# Side-chain changes in a minibinder for an XRE family regulator

The target is an XRE family transcriptional regulator from Bacteroidales.

Target sequence: MKLNRIRAVLEDKGISQTWLAKKLGRSFSTVNAYVCNRTQPNLTTLLEIAQLLSVDMKELITDETERTTI

Starting binder sequence: MSRPQVKRVGKAVMSVEYYVYYGKKARENPGDEYAKRMERDAKRMAREYLKSLSEEEIRAFVEIILEDGDKEQREAAKRFLKEVS

Folding the sequences together gives this model.
């Protein structure tokens, strides 16, 4: 289930997953799992991502319509 | 660059990142069919995106790969760019 919009925000801002992984101090594998929605970051990590990407944390969460449609 | 141009460049960068990452996973784990499919898809998308980028967008793509990318990502990007030119 797609719960986060991290990929969309990275694409919109032209920010690489490699950069995000370095800034978070996490492996590319971990960040890629978030971006592909295979794993969800906890709320603390999601806030850190939002701060690094200069967006409000709610912009990283899918809305109800995204979760009920394929 | 405009917002749509930035997005196209970002997608091109991401396709190269996926190609390198999943290519390595597939070689290290020959039974990993997901990694094999992701590598094939990323290769196709990298070719399609880079072929469609303007000269300005290609310059931006190269700048990002040089600043953020590791050696393998830079080498892969070079090969794709040569291939689509």
């Amino acid at each position: 289930m797609k719960l986060n919009r991290i990929r969309a925000v990275l694409e919109d801002k032209g920010i690489s997953q490699t950069w995000l992984a370095k800034k978070l101090g996490r492996s590319f594998s971990t960040v890629n799992a978030y971006v592909c929605n295979r794993t969800q970051p906890n709320l603390t990590t999601l806030l850190e991502i939002a701060q690094l990407l200069s967006v409000d944390m709610k912009e990283l969460i899918t809305d109800e319509t995204e979760r009920t449609t394929i | 660059m405009s917002r749509p141009q930035v997005k196209r460049v970002g997608k091109a960068v991401m396709s190269v990142e996926y190609y390198v990452y999943y290519g390595k996973k597939a070689r290290e784990n020959p039974g990993d069919e997901y990694a094999k499919r992701m590598e094939r898809d990323a290769k196709r998308m990298a070719r399609e995106y880079l072929k469609s980028l303007s000269e300005e967008e290609i310059r931006a793509f190269v700048e990002i790969i040089l600043e953020d990318g590791d050696k393998e990502q830079r080498e892969a990007a070079k090969r794709f760019l040569k291939e689509v030119s």

All structures, and all verdicts on whether a change helps, harms or preserves binding, are computed rather than measured.

## Round 1: V13T and M14Q

Together, V13T and M14Q are predicted to impair binding severely. In the parent, here the starting design, M14 on binder helix 1 rests against target R7, L10 and E11, while binder V13 only grazes target S16. The variant cannot be placed reliably on the target. Both changes add polarity and may weaken nonpolar packing, but their effects cannot be separated, and neither is kept.

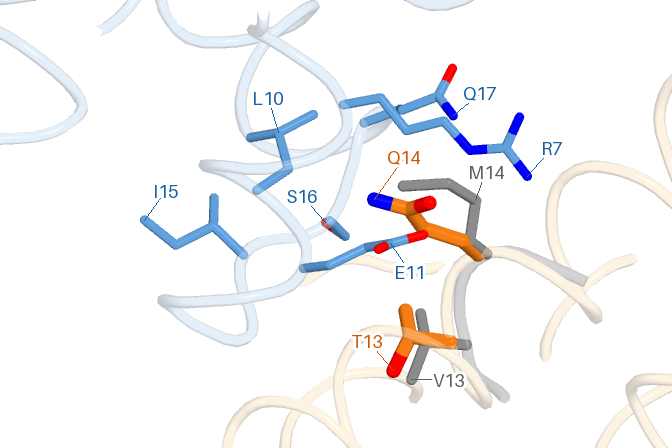
V13T and M14Q near target R7, L10, E11 and S16, with old side chains gray, new ones orange and target residues blue. Here and below, any dashes link polar atoms that lie close in one sampled model; the text follows the consensus of the predictions, so the two can differ.

## Round 2: Y21F

Y21F ranks about level with the parent. The helix 1 tyrosine lies against target F28 and S29 and hydrogen bonds to the latter. Phenylalanine lacks the hydroxyl, so it gives up the bond while keeping the packing, which suggests that the ring does the useful work. The parent stays.

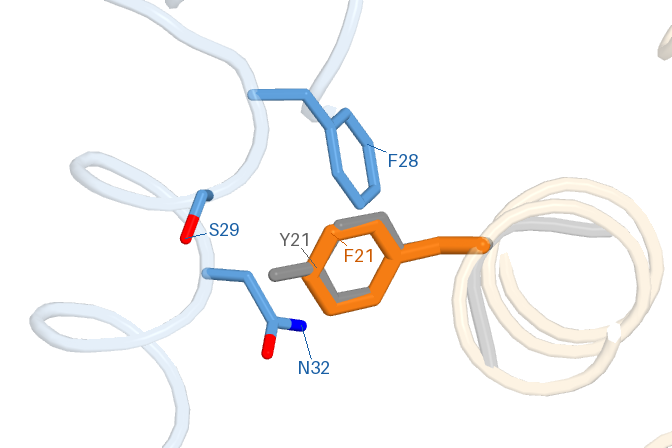
Y21F beside target F28, S29 and N32.

## Round 3: E17D and Y22G

E17D with Y22G ranks far worse and is discarded. On the parent's helix 1, E17 contacts target S16, Q17 and F28, and hydrogen bonds to the backbone of target Q17 and T18 and to the T18 side chain. Binder Y22 hydrogen bonds to target N32 and R38.

No dependable model of the new complex emerges. Aspartate keeps the charge but may be too short to reach, while glycine removes the ring and tends to loosen helices.

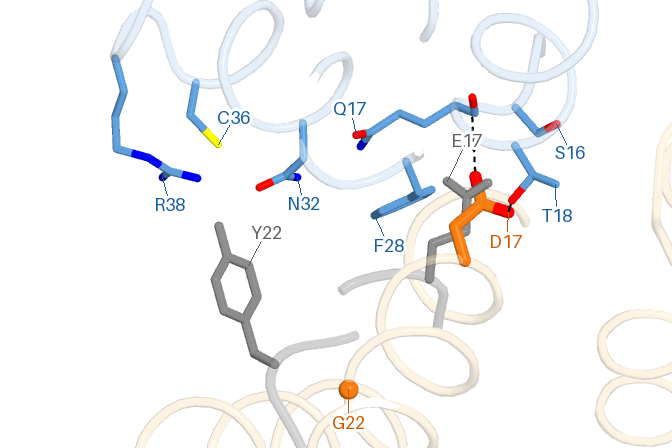
E17D and Y22G with target Q17, T18, N32 and R38.

## Round 4: E17V and Y22L

The pair E17V and Y22L is predicted to destabilize the complex greatly and is dropped. Neither new side chain can form the hydrogen bonds that the old ones make around target T18 and N32. That loss is a plausible cause, although the variant's position is too uncertain to confirm it.

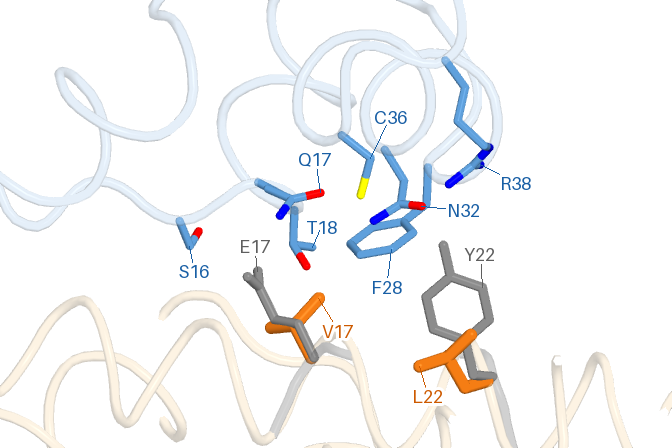
E17V and Y22L, laid onto the parent's pose, with target Q17, T18, N32 and R38.

## Round 5: Q73L

Q73L underperforms in silico. The glutamine, on binder helix 4, hydrogen bonds to target T18, which leucine merely brushes. Elsewhere, target Q17 loses its bond and packing with binder Y18 and gains contact with binder M14. A polar partner appears to suit the threonine's hydroxyl, and binder Q73 stays.

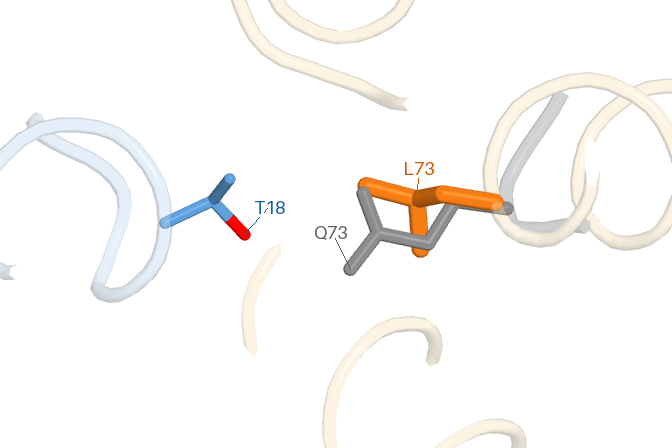
Q73L next to target T18.

## Round 6: E17D and Y22P

Combining E17D with Y22P gives a much worse ranking and no trustworthy bound structure, so the parent stands. Proline cannot replace the tyrosine's bonds to target N32 and R38, and without a backbone NH it may distort helix 1. The shorter acid could also fall short of target T18.

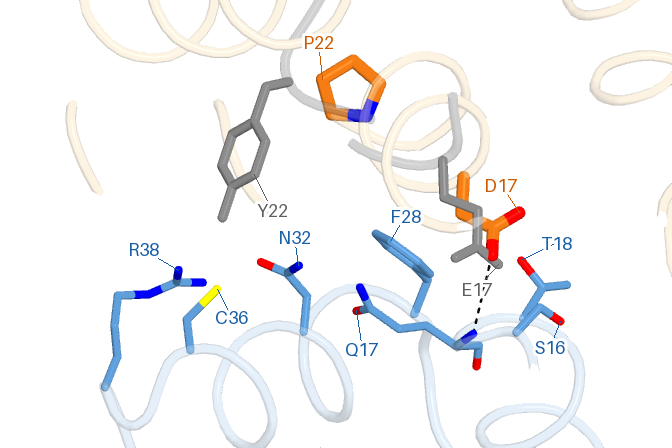
E17D and Y22P near target Q17, T18, N32 and R38.

## Round 7: Y22F and E72A

Y22F plus E72A is predicted to impair binding and is not kept. Without the hydroxyl, binder F22 loses the bonds to target N32 and R38 and only skims them. Binder Y18 also lets go of target Q17, and binder M14 of target R7, though binder V13 settles against target S16. Position 72, on helix 4, makes no lasting target contact in either form, but an indirect effect remains possible.

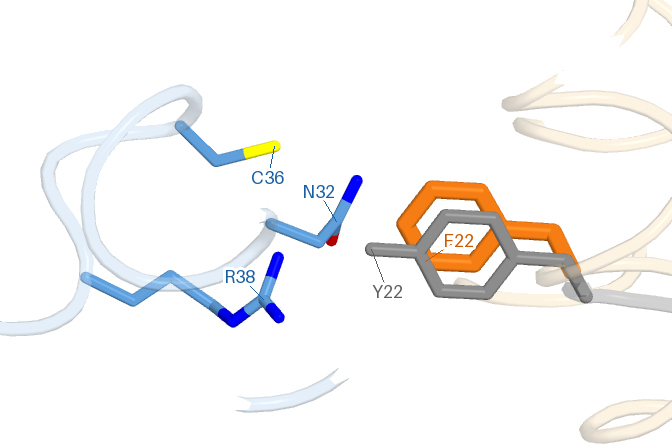
Y22F with target N32, C36 and R38.

## Round 8: V13F and Y22W

V13F and Y22W underperform by a wide margin in silico, and both are dropped. They add bulk to helix 1, where valine sits lightly by target S16 and tyrosine bonds to target N32 and R38. Either larger ring might crowd the interface, but there is no reliable docked arrangement to inspect.

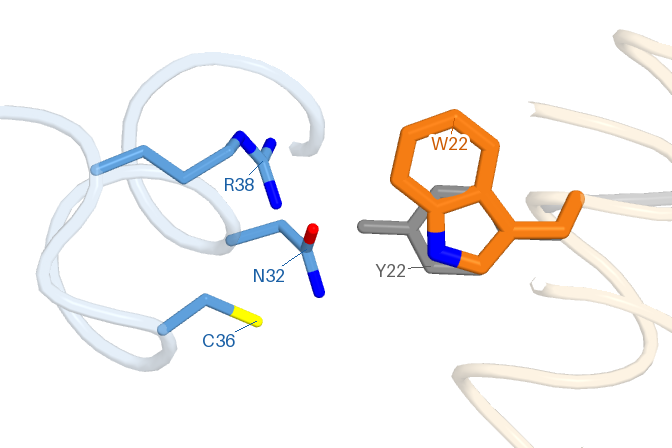
Y22W near target N32, C36 and R38.

## Round 9: S15N and K25V

S15N with K25V is predicted to improve binding greatly. Both positions lie on helix 1, and neither holds a persistent contact with the target before or after, so direct contacts do not explain the gain. An effect on the binder's own conformation is conceivable. Neither change can be credited alone, and both pass into the new parent.

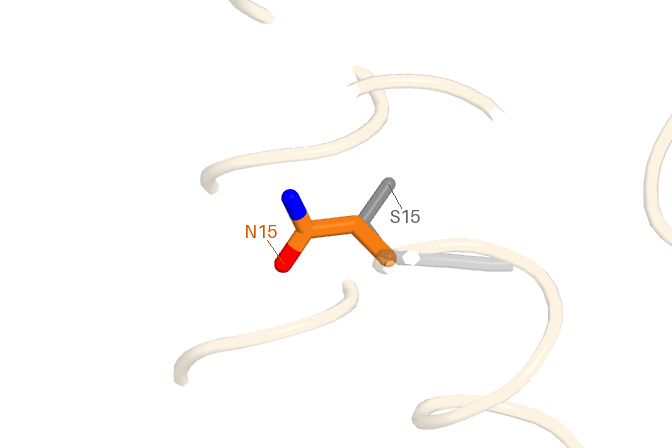
S15N, with no target residue close enough to be drawn.

## Round 10: Y49T and L53A

Y49T and L53A rank worse than the new parent and are left behind. Binder positions 49, on helix 2, and 53, in a loop, have no sustained target contact in either design. Both side chains shrink, so the cost may come from poorer packing within the binder.

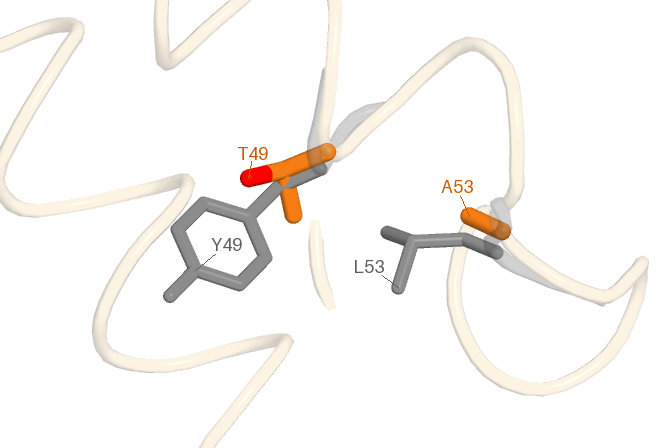
Y49T and L53A, with no target residue near enough to show.

## Round 11: Y22F

On its own, Y22F outperforms the parent in silico and is carried forward. The ring gives up hydrogen bonds to target N32 and R38 and now nestles against target N32 and C36, the latter a reasonable partner for a nonpolar surface. Among other shifts, binder K11 gains a salt bridge to target E11 and binder M14 reaches target Q17, while binder Y18 loses its bonds to target Q17 and N32.

Unlike in round 7, E72A is absent and S15N and K25V are present. Either difference could account for the reversal.

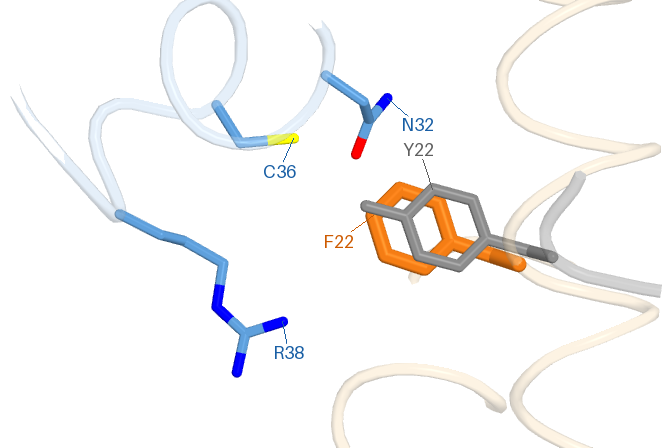
Y22F beside target N32, C36 and R38.

## Round 12: K7Y and Y34K

K7Y with Y34K is predicted to destabilize the complex sharply, and neither is retained. In the parent, K7 on helix 1 forms a salt bridge with target D12, and binder Y34 on helix 2 leans on target R38. The variant has no credible placement, but the chemistry suggests two costs: K7Y removes a charge pair, and Y34K puts a positive charge near an arginine.

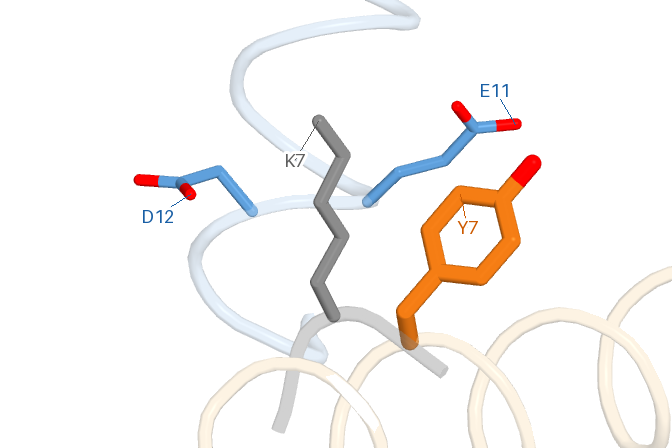
K7Y with target E11 and D12.

## Round 13: F22L and D68A

F22L and D68A rank far worse, leaving the parent unchanged. Leucine fails to hold the ring's contacts with target N32 and C36. On binder helix 3, alanine keeps the contact with target W19 and the backbone hydrogen bond to target K22, but loses aspartate's bond and packing with target S16. The salt bridge from binder K11 to target E11 also disappears. Either change, or both, could be responsible.

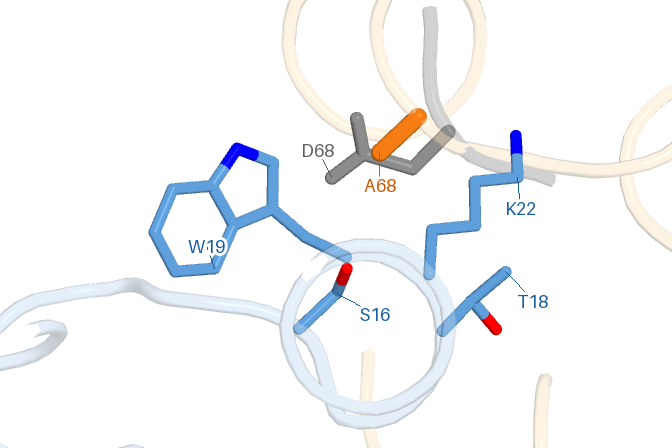
D68A near target S16, T18, W19 and K22.

## Round 14: M14W and Y34R

A large loss of binding is predicted for M14W with Y34R, so both are set aside. Tryptophan keeps methionine's contacts with target R7, L10, E11, Q17 and V35, and adds a hydrogen bond to the backbone of target I15. Binder Y18 gains contacts, but binder V6, V13 and E17 lose some. Meanwhile, binder R34 sits close to target R38. Charge repulsion, the bulkier ring, or both may outweigh the new bonds.

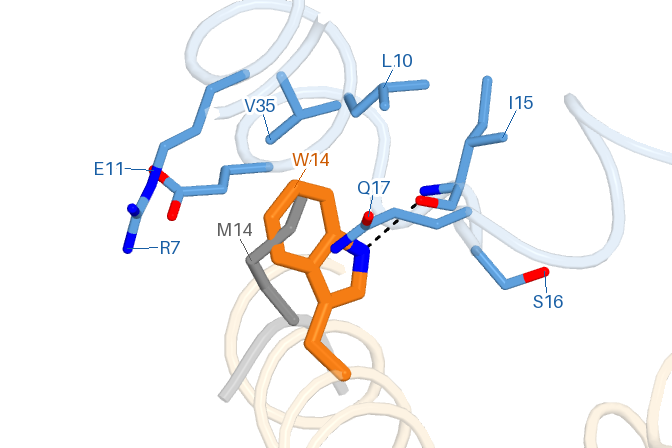
M14W among target R7, L10, E11, I15, Q17 and V35.

## Round 15: M14F

M14F alone underperforms heavily in silico. Phenylalanine touches the same target residues as methionine, yet binder V13 and E17 lose their packing against target S16, and binder K7 shifts its packing from target D12 to E11. A flexible methionine probably fits this site in a way that a rigid ring cannot without displacing its neighbors. The parent keeps M14.

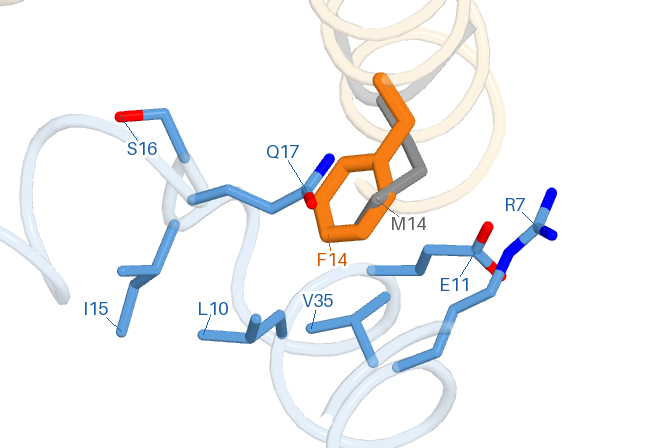
M14F among target R7, L10, E11, S16, Q17 and V35.

## Round 16: Y18N and Y21F

Y18N with Y21F is predicted to stabilize the complex, and both changes join the parent. Binder Y18, on helix 1, hydrogen bonds to target R7 and lies against target R7, Q17, V35 and C36. The smaller asparagine instead bonds to target Q17 and N32, whose amide groups are natural partners for its own. Binder F21 keeps the tyrosine's contacts with target F28, S29 and N32.

The neutral result for Y21F in round 2 hints that Y18N matters more, but that parent was different, so the gain belongs to the pair.

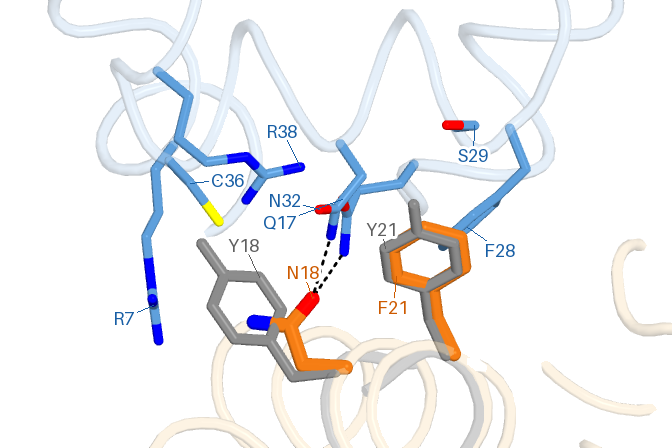
Y18N and Y21F with target R7, Q17, F28, S29 and N32.

## Round 17: V6I

V6I leaves predicted binding essentially unchanged. Both side chains, early in helix 1, rest against target K13, and isoleucine's extra carbon finds no new partner. Valine stays.

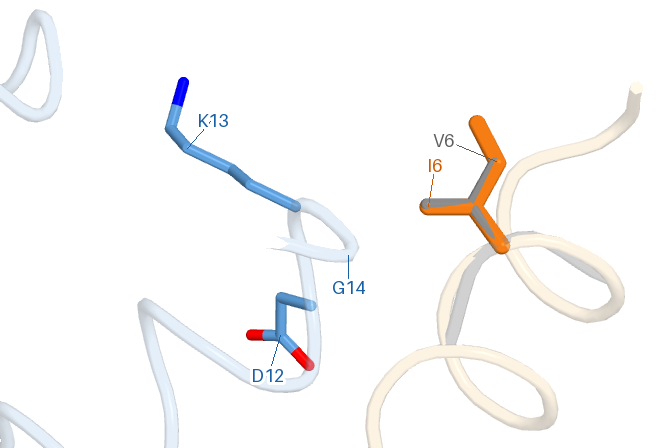
V6I beside target D12, K13 and G14.

## Round 18: K7R and E17V

K7R with E17V ranks far below the parent and is rejected, with no convincing bound arrangement. Arginine could in principle preserve the salt bridge to target D12, whereas valine cannot reproduce glutamate's hydrogen bonds to target Q17 and T18. E17V is therefore the likelier cause, though it is not tested alone.

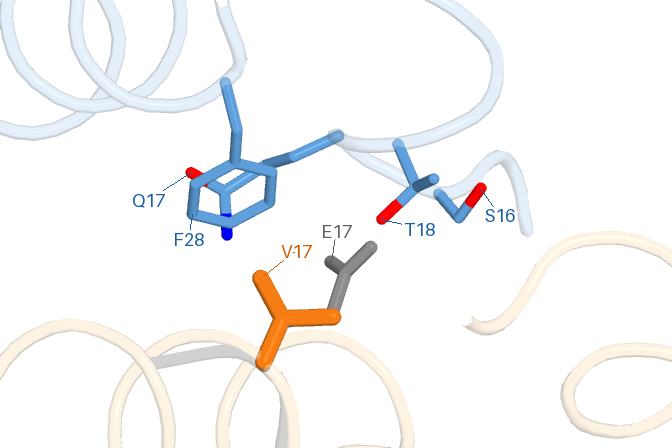
E17V, laid onto the parent's pose, with target S16, Q17, T18 and F28.

## The final design: S15N, Y18N, Y21F, Y22F and K25V

The best design combines the changes from rounds 9, 11 and 16. It ranks far better than the start, and its interface is predicted with confidence.

Final binder sequence: MSRPQVKRVGKAVMNVENYVFFGKVARENPGDEYAKRMERDAKRMAREYLKSLSEEEIRAFVEIILEDGDKEQREAAKRFLKEVS

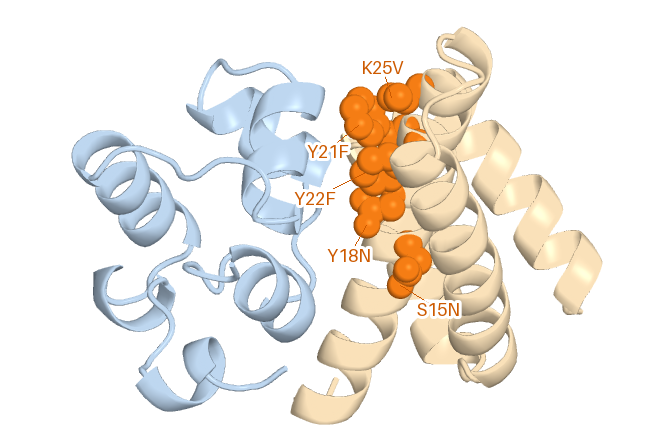
The final complex, with the target pale blue, the binder pale orange and side chains that differ from the start as orange spheres.

## What this target wants from a binder

The predictions favor an interface built on binder helix 1, with a flexible methionine at 14 against target L10 and its neighbors, and a glutamate at 17 bonding to target Q17 and T18. They also favor a small amide at binder position 18 and aromatic rings at 21 and 22, which need no hydroxyl in the final setting.

Around this core, the best model has binder K7 and K11 paired with target D12 and E11, binder Y34 against target R38, and binder D68 and Q73 bonding to target S16 and T18. Valine and isoleucine serve about equally at binder position 6. Binder N15 and V25 are favored together despite lacking steady target contacts.

Single changes argue against phenylalanine at binder position 14 and leucine at 73. Paired changes warn, less conclusively, against shortening or neutralizing E17, removing the charge at 7 or 68, placing a positive charge at 34, trimming 49 and 53, or using glycine, proline, leucine or tryptophan at 22.